# Mutating a nanobody against a STAS/SEC14 domain-containing protein

The target is a STAS/SEC14 domain-containing protein from Cytophagales.

Target sequence: MTVLKRTSGINFVKIEHCKNTNTVITKWQGYCPHDNIMEGMQAGLTVLKSSKAKRWIMDTEMMEGSLSDSLSWLIKIWLPAARYAGLETMAFVTSRNIFTELSTKEYAIKSNKTGNEHFLSLEDAKRWIVKQ

Starting nanobody, numbered sequentially rather than by an antibody scheme: QVQLQESGGGLVQAGGSLRLSCAASEHIGGIHTVGWFRQAPGKEREFVAAIRSIGGTTYYADSVKGRFTISRDNAKRTQYLQMSSLKPEDTAVYYCAASNWSFFIWFKEAYQYWGQGTQVTVSS

Backbone model:
Amino acid sequence: MTVLKRTSGINFVKIEHCKNTNTVITKWQGYCPHDNIMEGMQAGLTVLKSSKAKRWIMDTEMMEGSLSDSLSWLIKIWLPAARYAGLETMAFVTSRNIFTELSTKEYAIKSNKTGNEHFLSLEDAKRWIVKQ
Amino acid sequence: QVQLQESGGGLVQAGGSLRLSCAASEHIGGIHTVGWFRQAPGKEREFVAAIRSIGGTTYYADSVKGRFTISRDNAKRTQYLQMSSLKPEDTAVYYCAASNWSFFIWFKEAYQYWGQGTQVTVSS
């Protein structure tokens, strides 16, 4: 288990390998600026490589804001690295507020522009991801 | 070498319909997503539709929702894009694509296999 901290000392992400589902889980909290997203996503790839997992759950339930400021970097830099590391499947866990917004036409359009699967709980994400 | 081959493009009047097909020359193991992109002159290649291999969930760009339908025939290793209520702004080269990923599927960077493209022209 790896915990990354801001300069202030506050934890912004916890990274673990769930052995039962062979899944890397990144659990984010608070506001995560682009530098935090880059650091956490790269640390997650390190865990993915060492565990030989092919599954990753982004647990953003406690995260404030969105990944939008990091999207270009994720697509152009992180995705090629993730492919090389053997990643095949991802799921997202979101807060109830964001999940409800994802269900409305307007917000679902914005979030579905990525084509990712979203869940209300980590347990639902785990059940789904092992069937892929 | 796996090759994707589009067919079914052509000239059609506005309001008309076309069905695009995409066949793989051989089975591609590990494919999670197949999809369609299009490129109009002077523009970036943009997402149109995708369908997941497991579960069959479909995804559509907003500009085509309700008018286009993506489907698969696994026995024939073929996917289809049924296009209805065509508009002049649908004029583009249409590319089929396949990915061994199930995420970020709206982005061309997620796809490893591409066809050569088929021209669709919608006249007024």
């Amino acid at each position: 288990m790896t915990v990354l901290k801001r300069t202030s000392g506050i934890n912004f992400v916890k990274i673990e390998h769930c052995k039962n589902t062979n899944t890397v889980i990144t659990k984010w909290q608070g506001y995560c600026p682009h530098d935090n997203i880059m650091e956490g996503m790269q640390a997650g790839l390190t865990v993915l490589k060492s565990s030989k997992a092919k599954r990753w759950i982004m647990d953003t339930e406690m995260m404030e804001g969105s990944l939008s400021d990091s999207l270009s970097w994720l697509i152009k830099i992180w995705l090629p690295a993730a492919r090389y590391a053997g990643l095949e499947t991802m799921a997202f866990v979101t807060s109830r507020n964001i999940f409800t917004e994802l269900s409305t036409k307007e917000y679902a359009i914005k979030s579905n522009k990525t084509g990712n699967e979203h869940f209300l709980s980590l347990e639902d994400a785990k059940r789904w991801i092992v069937k892929q | 070498q796996v090759q994707l081959q589009e067919s079914g493009g052509g000239l059609v009047q506005a309001g008309g319909s076309l069905r695009l097909s995409c066949a793989a020359s051989e089975h591609i193991g590990g494919i999670h997503t197949v999809g369609w992109f299009r490129q109009a002159p002077g523009k970036e290649r943009e997402f149109v539709a995708a369908i997941r291999s497991i579960g069959g969930t479909t995804y559509y760009a907003d500009s085509v929702k309700g008018r286009f339908t993506i489907s698969r025939d696994n026995a024939k290793r073929t996917q289809y894009l049924q296009m209805s209520s065509l508009k002049p702004e649908d004029t583009a080269v249409y590319y089929c694509a396949a990915s061994n990923w199930s995420f970020f599927i709206w982005f061309k960077e997620a796809y490893q296999y591409w066809g050569q493209g088929t021209q669709v022209t919608v006249s007024s």

Every structure and outcome here is a computed prediction, and none rests on a binding measurement.

## Round 1

What happens when the nanobody's CDR3 loop mutates Phe103 to Tyr and Ile105 to Phe? Phe103 nestles among target Leu79, Leu87, Glu88, Thr89 and Met90. Ile105 touches target Gly115 and shares a backbone hydrogen bond with Thr114.

The pair is predicted to weaken binding greatly. No reliable pose emerges, and neither mutation can be singled out.

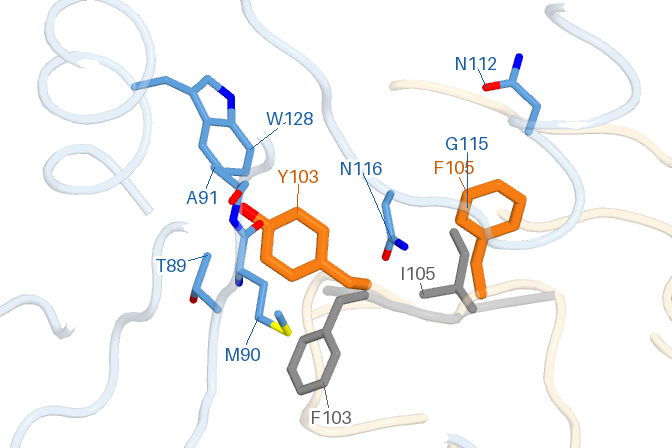
Phe103 to Tyr and Ile105 to Phe, overlaid on the parent pose, with old side chains gray, new ones orange and target residues, including Met90 and Gly115, blue. Dashes in these pictures mark polar contacts in a single prediction; the text goes by what most predictions agree on, which may be fewer bonds.

## Round 2

How does Phe103 to Tyr fare alone, against target Leu79 and Leu87 through Met90?

The predicted effect is strongly negative. The complex is again uncertain, but tyrosine adds only a hydroxyl, which may be too large or polar for this site.

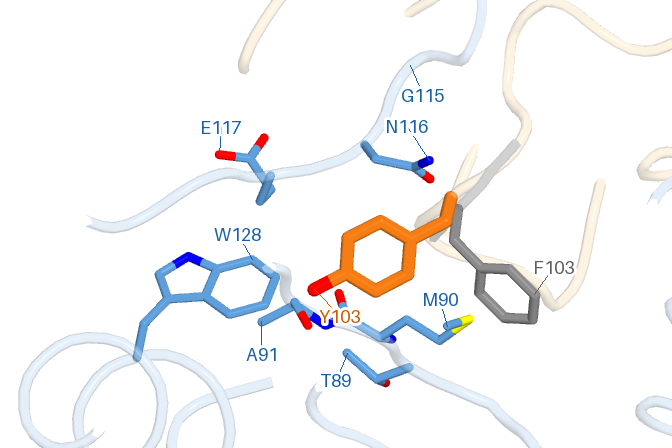
Phe103 to Tyr, overlaid on the parent pose near target Thr89, Met90 and Ala91.

## Round 3

Binder Asn100 hydrogen-bonds to target Arg83, a helix residue. What follows from mutating Asn100 to Asp?

This is expected to reduce affinity. Aspartate could pair with arginine's positive charge, but there is no dependable pose to explain the result.

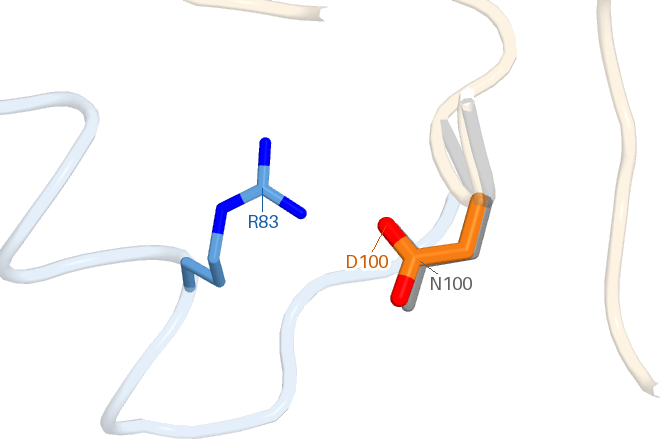
Asn100 to Asp, overlaid on the parent pose beside target Arg83.

## Round 4

What about Trp101 to Asn with Phe104 to Ile? Trp101 rests against target Leu79 and Arg83 and hydrogen-bonds to Leu87's backbone. Phe104 contacts target Ile75, Leu79, Thr114 and Asn116, its backbone hydrogen-bonding to the last two.

Together they are predicted to impair binding severely. The nanobody cannot be placed reliably. Removing both aromatic side chains may sacrifice too much nonpolar surface.

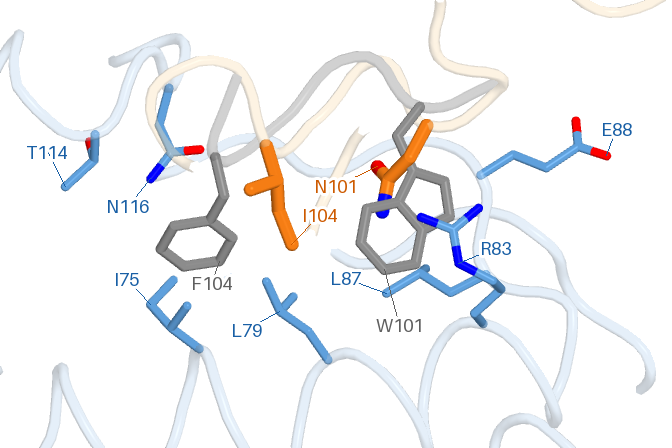
Trp101 to Asn and Phe104 to Ile, overlaid on the parent pose near target Ile75, Leu79 and Arg83.

## Round 5

Binder Phe103 sits by target Leu79 and Met90, while binder Tyr111 only grazes target Arg83. What do Phe103 to Leu and Tyr111 to Ser do?

They are expected to reduce affinity sharply. No trustworthy pose results. Leucine may underfill the ring's site, although the serine could also contribute.

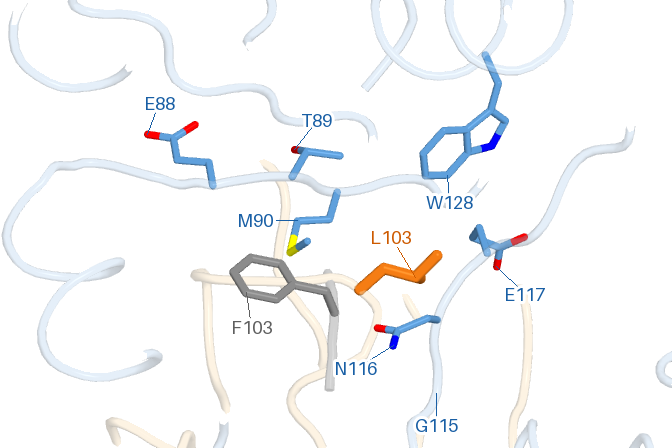
Phe103 to Leu, overlaid on the parent pose near target Glu88, Thr89 and Met90.

## Round 6

Binder Phe104 and Phe107 both lean on target Ile75 and Thr114. How do Phe104 to Val and Phe107 to Leu compare?

The predicted effect is large and negative. The arrangement is uncertain, but smaller side chains plausibly cover less of the helix around target Ile75.

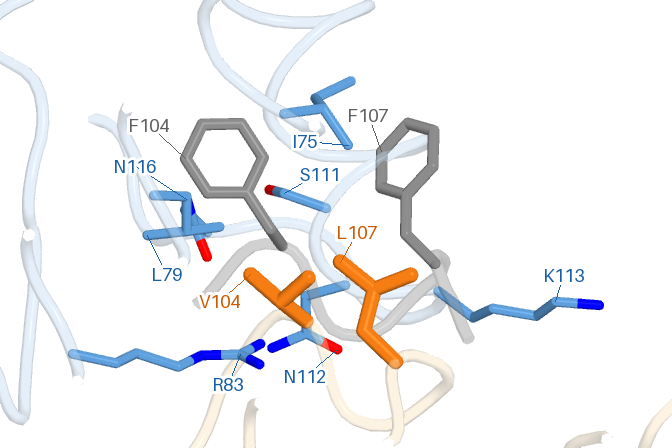
Phe104 to Val and Phe107 to Leu near target Ile75 and Leu79.

## Round 7

Late in CDR3, Gln112 lies against target Arg83. Does shortening Gln112 to Asn matter?

Predicted binding is essentially unchanged. The asparagine hydrogen-bonds to target Arg83, while binder framework Asp62 loses its salt bridge to target Lys113, perhaps offsetting the gain. The starting design remains the parent sequence, the best so far.

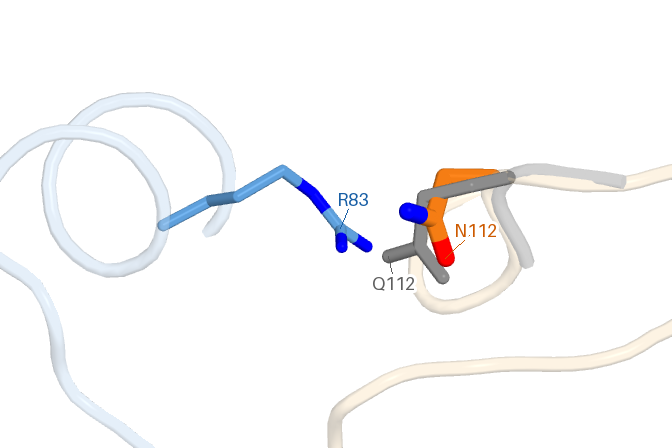
Gln112 to Asn beside target Arg83.

## Round 8

What comes of Ile105 to Trp with Trp106 to Phe? Ile105 meets target Thr114 and Gly115. Trp106 covers target Asn112, Lys113 and Thr114 and hydrogen-bonds to Asn112's backbone.

These mutations are predicted to weaken binding. Their contacts are unresolved. Phenylalanine lacks tryptophan's hydrogen-bond donor, and Trp105 may be too bulky.

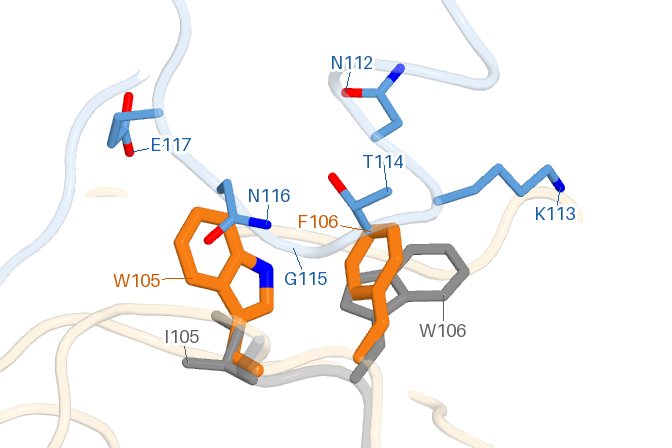
Ile105 to Trp and Trp106 to Phe near target Asn112 through Glu117.

## Round 9

What if Asn100 to Asp comes with Ser102 to Asn? Asn100 hydrogen-bonds to target Arg83, and Ser102 only brushes target Glu88, Thr89, Met90 and Gly115.

The combination is predicted to strengthen binding greatly and becomes the parent sequence. Asp100 forms a salt bridge with target Arg83, and Asn102 packs against and hydrogen-bonds to Thr89 on a target strand. Target Gly115 gains a backbone hydrogen bond with binder Phe104 and contact with binder Trp106. Since Asp100 alone was unfavorable, Asn102 appears decisive, perhaps steadying the loop so the charges can pair.

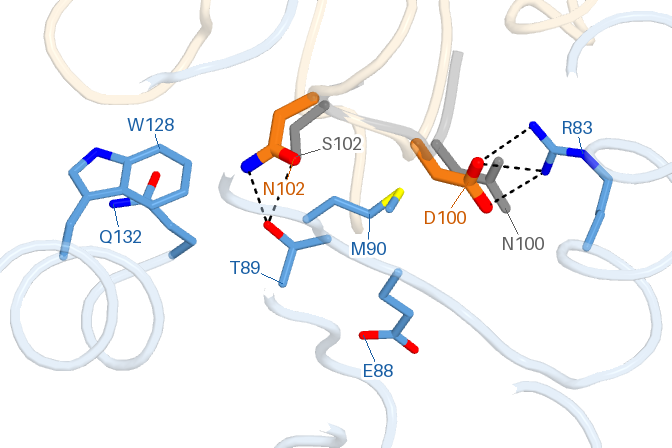
Asn100 to Asp and Ser102 to Asn near target Arg83, Glu88 and Thr89.

## Round 10

Binder Phe104 now packs against target Ile75, Leu79, Thr114 and Asn116, and binder Phe107 against target Leu71, Ile75 and Thr114. What results from Phe104 to Gly and Phe107 to Trp?

The pair is predicted to impair binding heavily, leaving no credible pose. Glycine may loosen the loop as well as removing a ring, while tryptophan may crowd its neighbors.

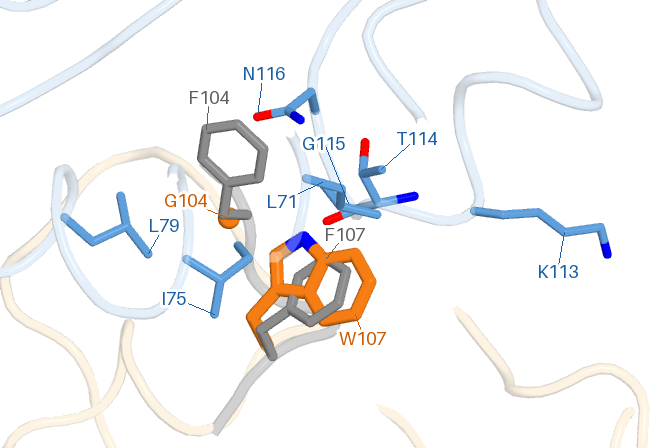
Phe104 to Gly and Phe107 to Trp, overlaid on the parent pose near target Leu71, Ile75 and Leu79.

## Round 11

In CDR2, Tyr59 hydrogen-bonds to target Glu117, while binder Phe107 touches target Leu71, Ile75 and Thr114. How do Tyr59 to Phe and Phe107 to Leu fare?

They are expected to reduce affinity greatly. Phe59 touches target Gly115 but loses the hydrogen bond, and Leu107 keeps only target Ile75. Binder Phe103 and Phe104 lose some helix packing, and binder Asn102 its bond to target Thr89. New hydrogen bonds to target Glu88 apparently cannot compensate. Either mutation could be responsible.

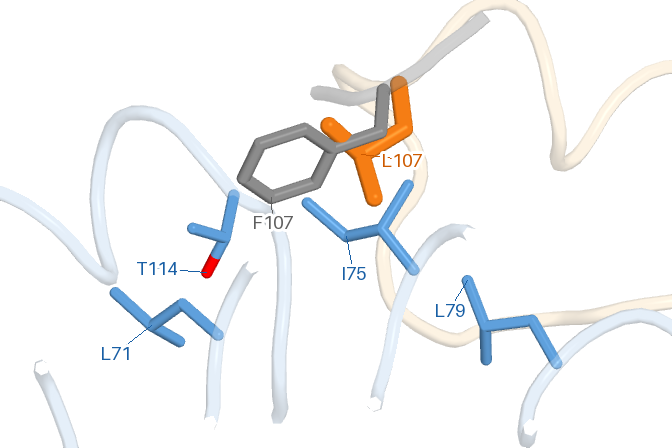
Phe107 to Leu near target Leu71, Ile75 and Thr114.

## Round 12

Binder Asn102 touches and hydrogen-bonds to target Thr89. What does Asn102 to Trp bring?

The predicted effect is sharply negative, and no pose is convincing. This position beside the strand probably suits a compact amide better than a bulky ring.

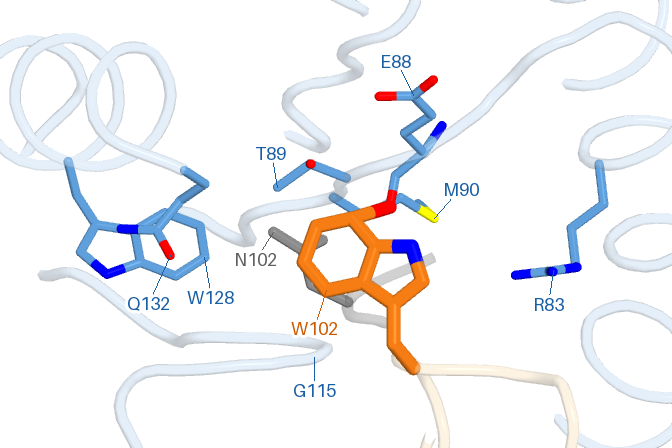
Asn102 to Trp near target Glu88, Thr89 and Met90.

## Round 13

Binder Trp101 contacts target Leu79, Arg83 and Glu88 and hydrogen-bonds to Leu87's backbone. What happens on mutating Trp101 to Val?

This is predicted to improve binding greatly, and Val101 joins the parent sequence. Valine keeps only the contacts with target Arg83 and Glu88. That glutamate gains a hydrogen bond and packing from CDR1's His32, plus a backbone hydrogen bond with binder Asn102. Meanwhile, Asn102 loses its bond to target Thr89, and binder Phe104 leaves target Leu79. The smaller side chain may let the loops settle around Glu88.

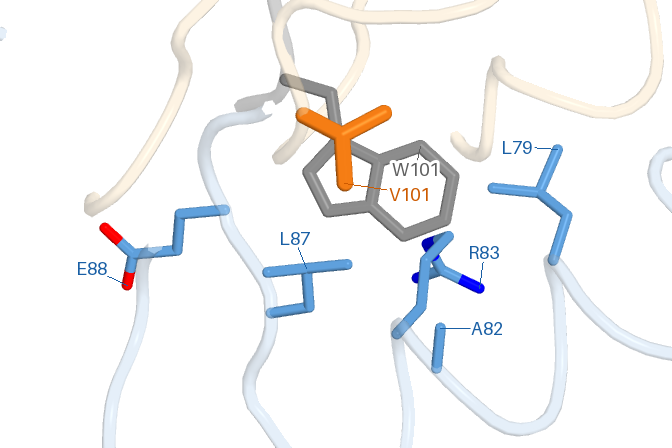
Trp101 to Val near target Leu79, Arg83 and Glu88.

## Round 14

Binder Phe103 now reaches target Trp78 as well as Leu79 and Leu87 through Met90. What is the effect of Phe103 to Asp?

It is predicted to weaken binding drastically. There is no reliable complex to inspect, but burying a charge among largely nonpolar neighbors is probably costly.

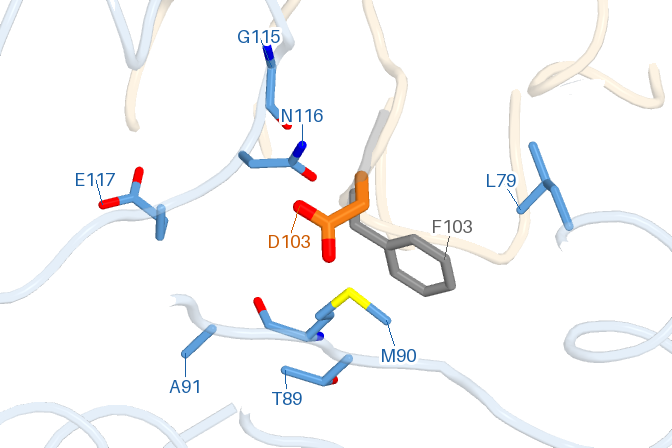
Phe103 to Asp, overlaid on the parent pose near target Leu79, Thr89 and Met90.

## Round 15

Binder Phe104 lies against target Leu74, Ile75, Trp78 and Asn116, its backbone hydrogen-bonding to Gly115 and Asn116. What about Phe104 to Pro?

Proline is expected to reduce affinity steeply. Its placement is uncertain. It lacks both the ring and a backbone NH, so packing and hydrogen bonding may suffer together.

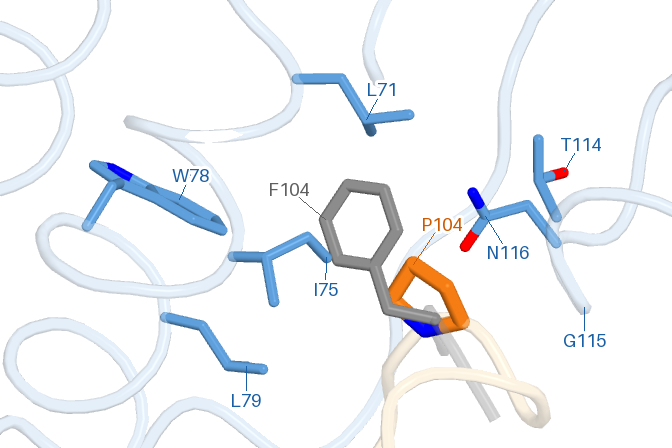
Phe104 to Pro, overlaid on the parent pose near target Ile75, Trp78 and Gly115.

## Round 16

How does Phe104 to Leu fare at that same site by target Leu74, Ile75 and Trp78?

The predicted effect is negative. Leucine packs against target Leu79 and Thr114 instead, its backbone bonding to Thr114 and Asn116. It seems to preserve backbone pairing without matching the ring's reach along the helix.

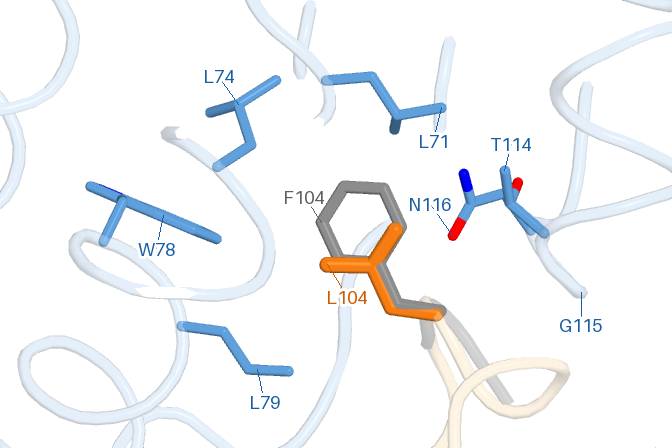
Phe104 to Leu near target Leu74, Trp78, Leu79 and Thr114.

## Round 17

Binder Ile105 rests on target Gly115, and binder Gln112 on target Arg83. What do Ile105 to Trp and Gln112 to Asn do together?

They are predicted to impair binding greatly. Trp105 touches target Gly115 and Asn116, while the new asparagine scarcely reaches Arg83. Binder Phe103 loses target Trp78, and binder Phe104 gains target Leu79 but loses its hydrogen bond to Asn116. Tryptophan's bulk is the likelier cause, since Gln112 to Asn was neutral alone, albeit in a different parent sequence.

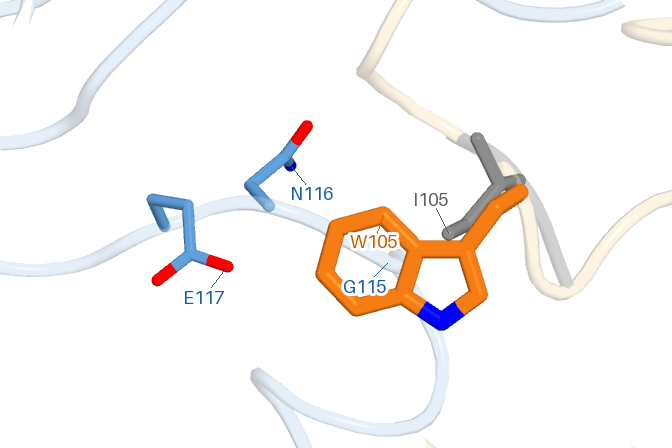
Ile105 to Trp near target Gly115, Asn116 and Glu117.

## What the predictions favor

The best design carries Asn100 to Asp, Trp101 to Val and Ser102 to Asn, together expected to enhance affinity greatly over the start.

Final sequence: QVQLQESGGGLVQAGGSLRLSCAASEHIGGIHTVGWFRQAPGKEREFVAAIRSIGGTTYYADSVKGRFTISRDNAKRTQYLQMSSLKPEDTAVYYCAASDVNFFIWFKEAYQYWGQGTQVTVSS

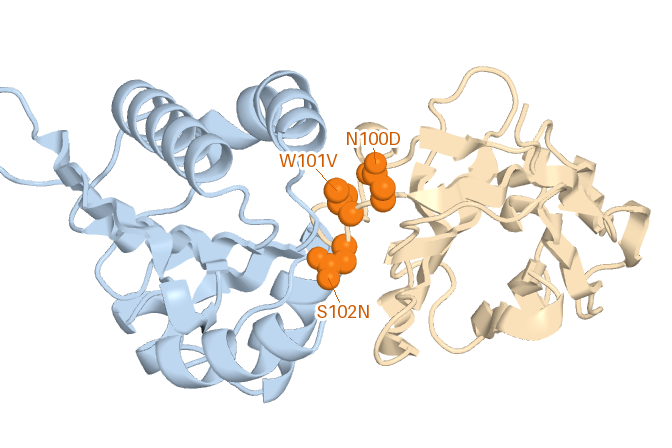
The final complex, with the target pale blue, the binder pale orange and the mutated side chains as orange spheres.

CDR3 carries most of the modelled interface. The predictions favor phenylalanine at binder position 103, between the target's helix and strand, and at 104, where the ring meets the helix and the backbone pairs with a target loop. They also favor compact Val101 beside target Glu88, and Asn102 along the strand together with acidic Asp100 facing target Arg83.

Binder Tyr59, Ile105, Trp106 and Phe107 look worth keeping, although each was changed only alongside another mutation. The predictions disfavor a hydroxyl or negative charge at binder position 103, loss of the ring at 104, tryptophan at 102 and probably 105, and Asp100 introduced alone.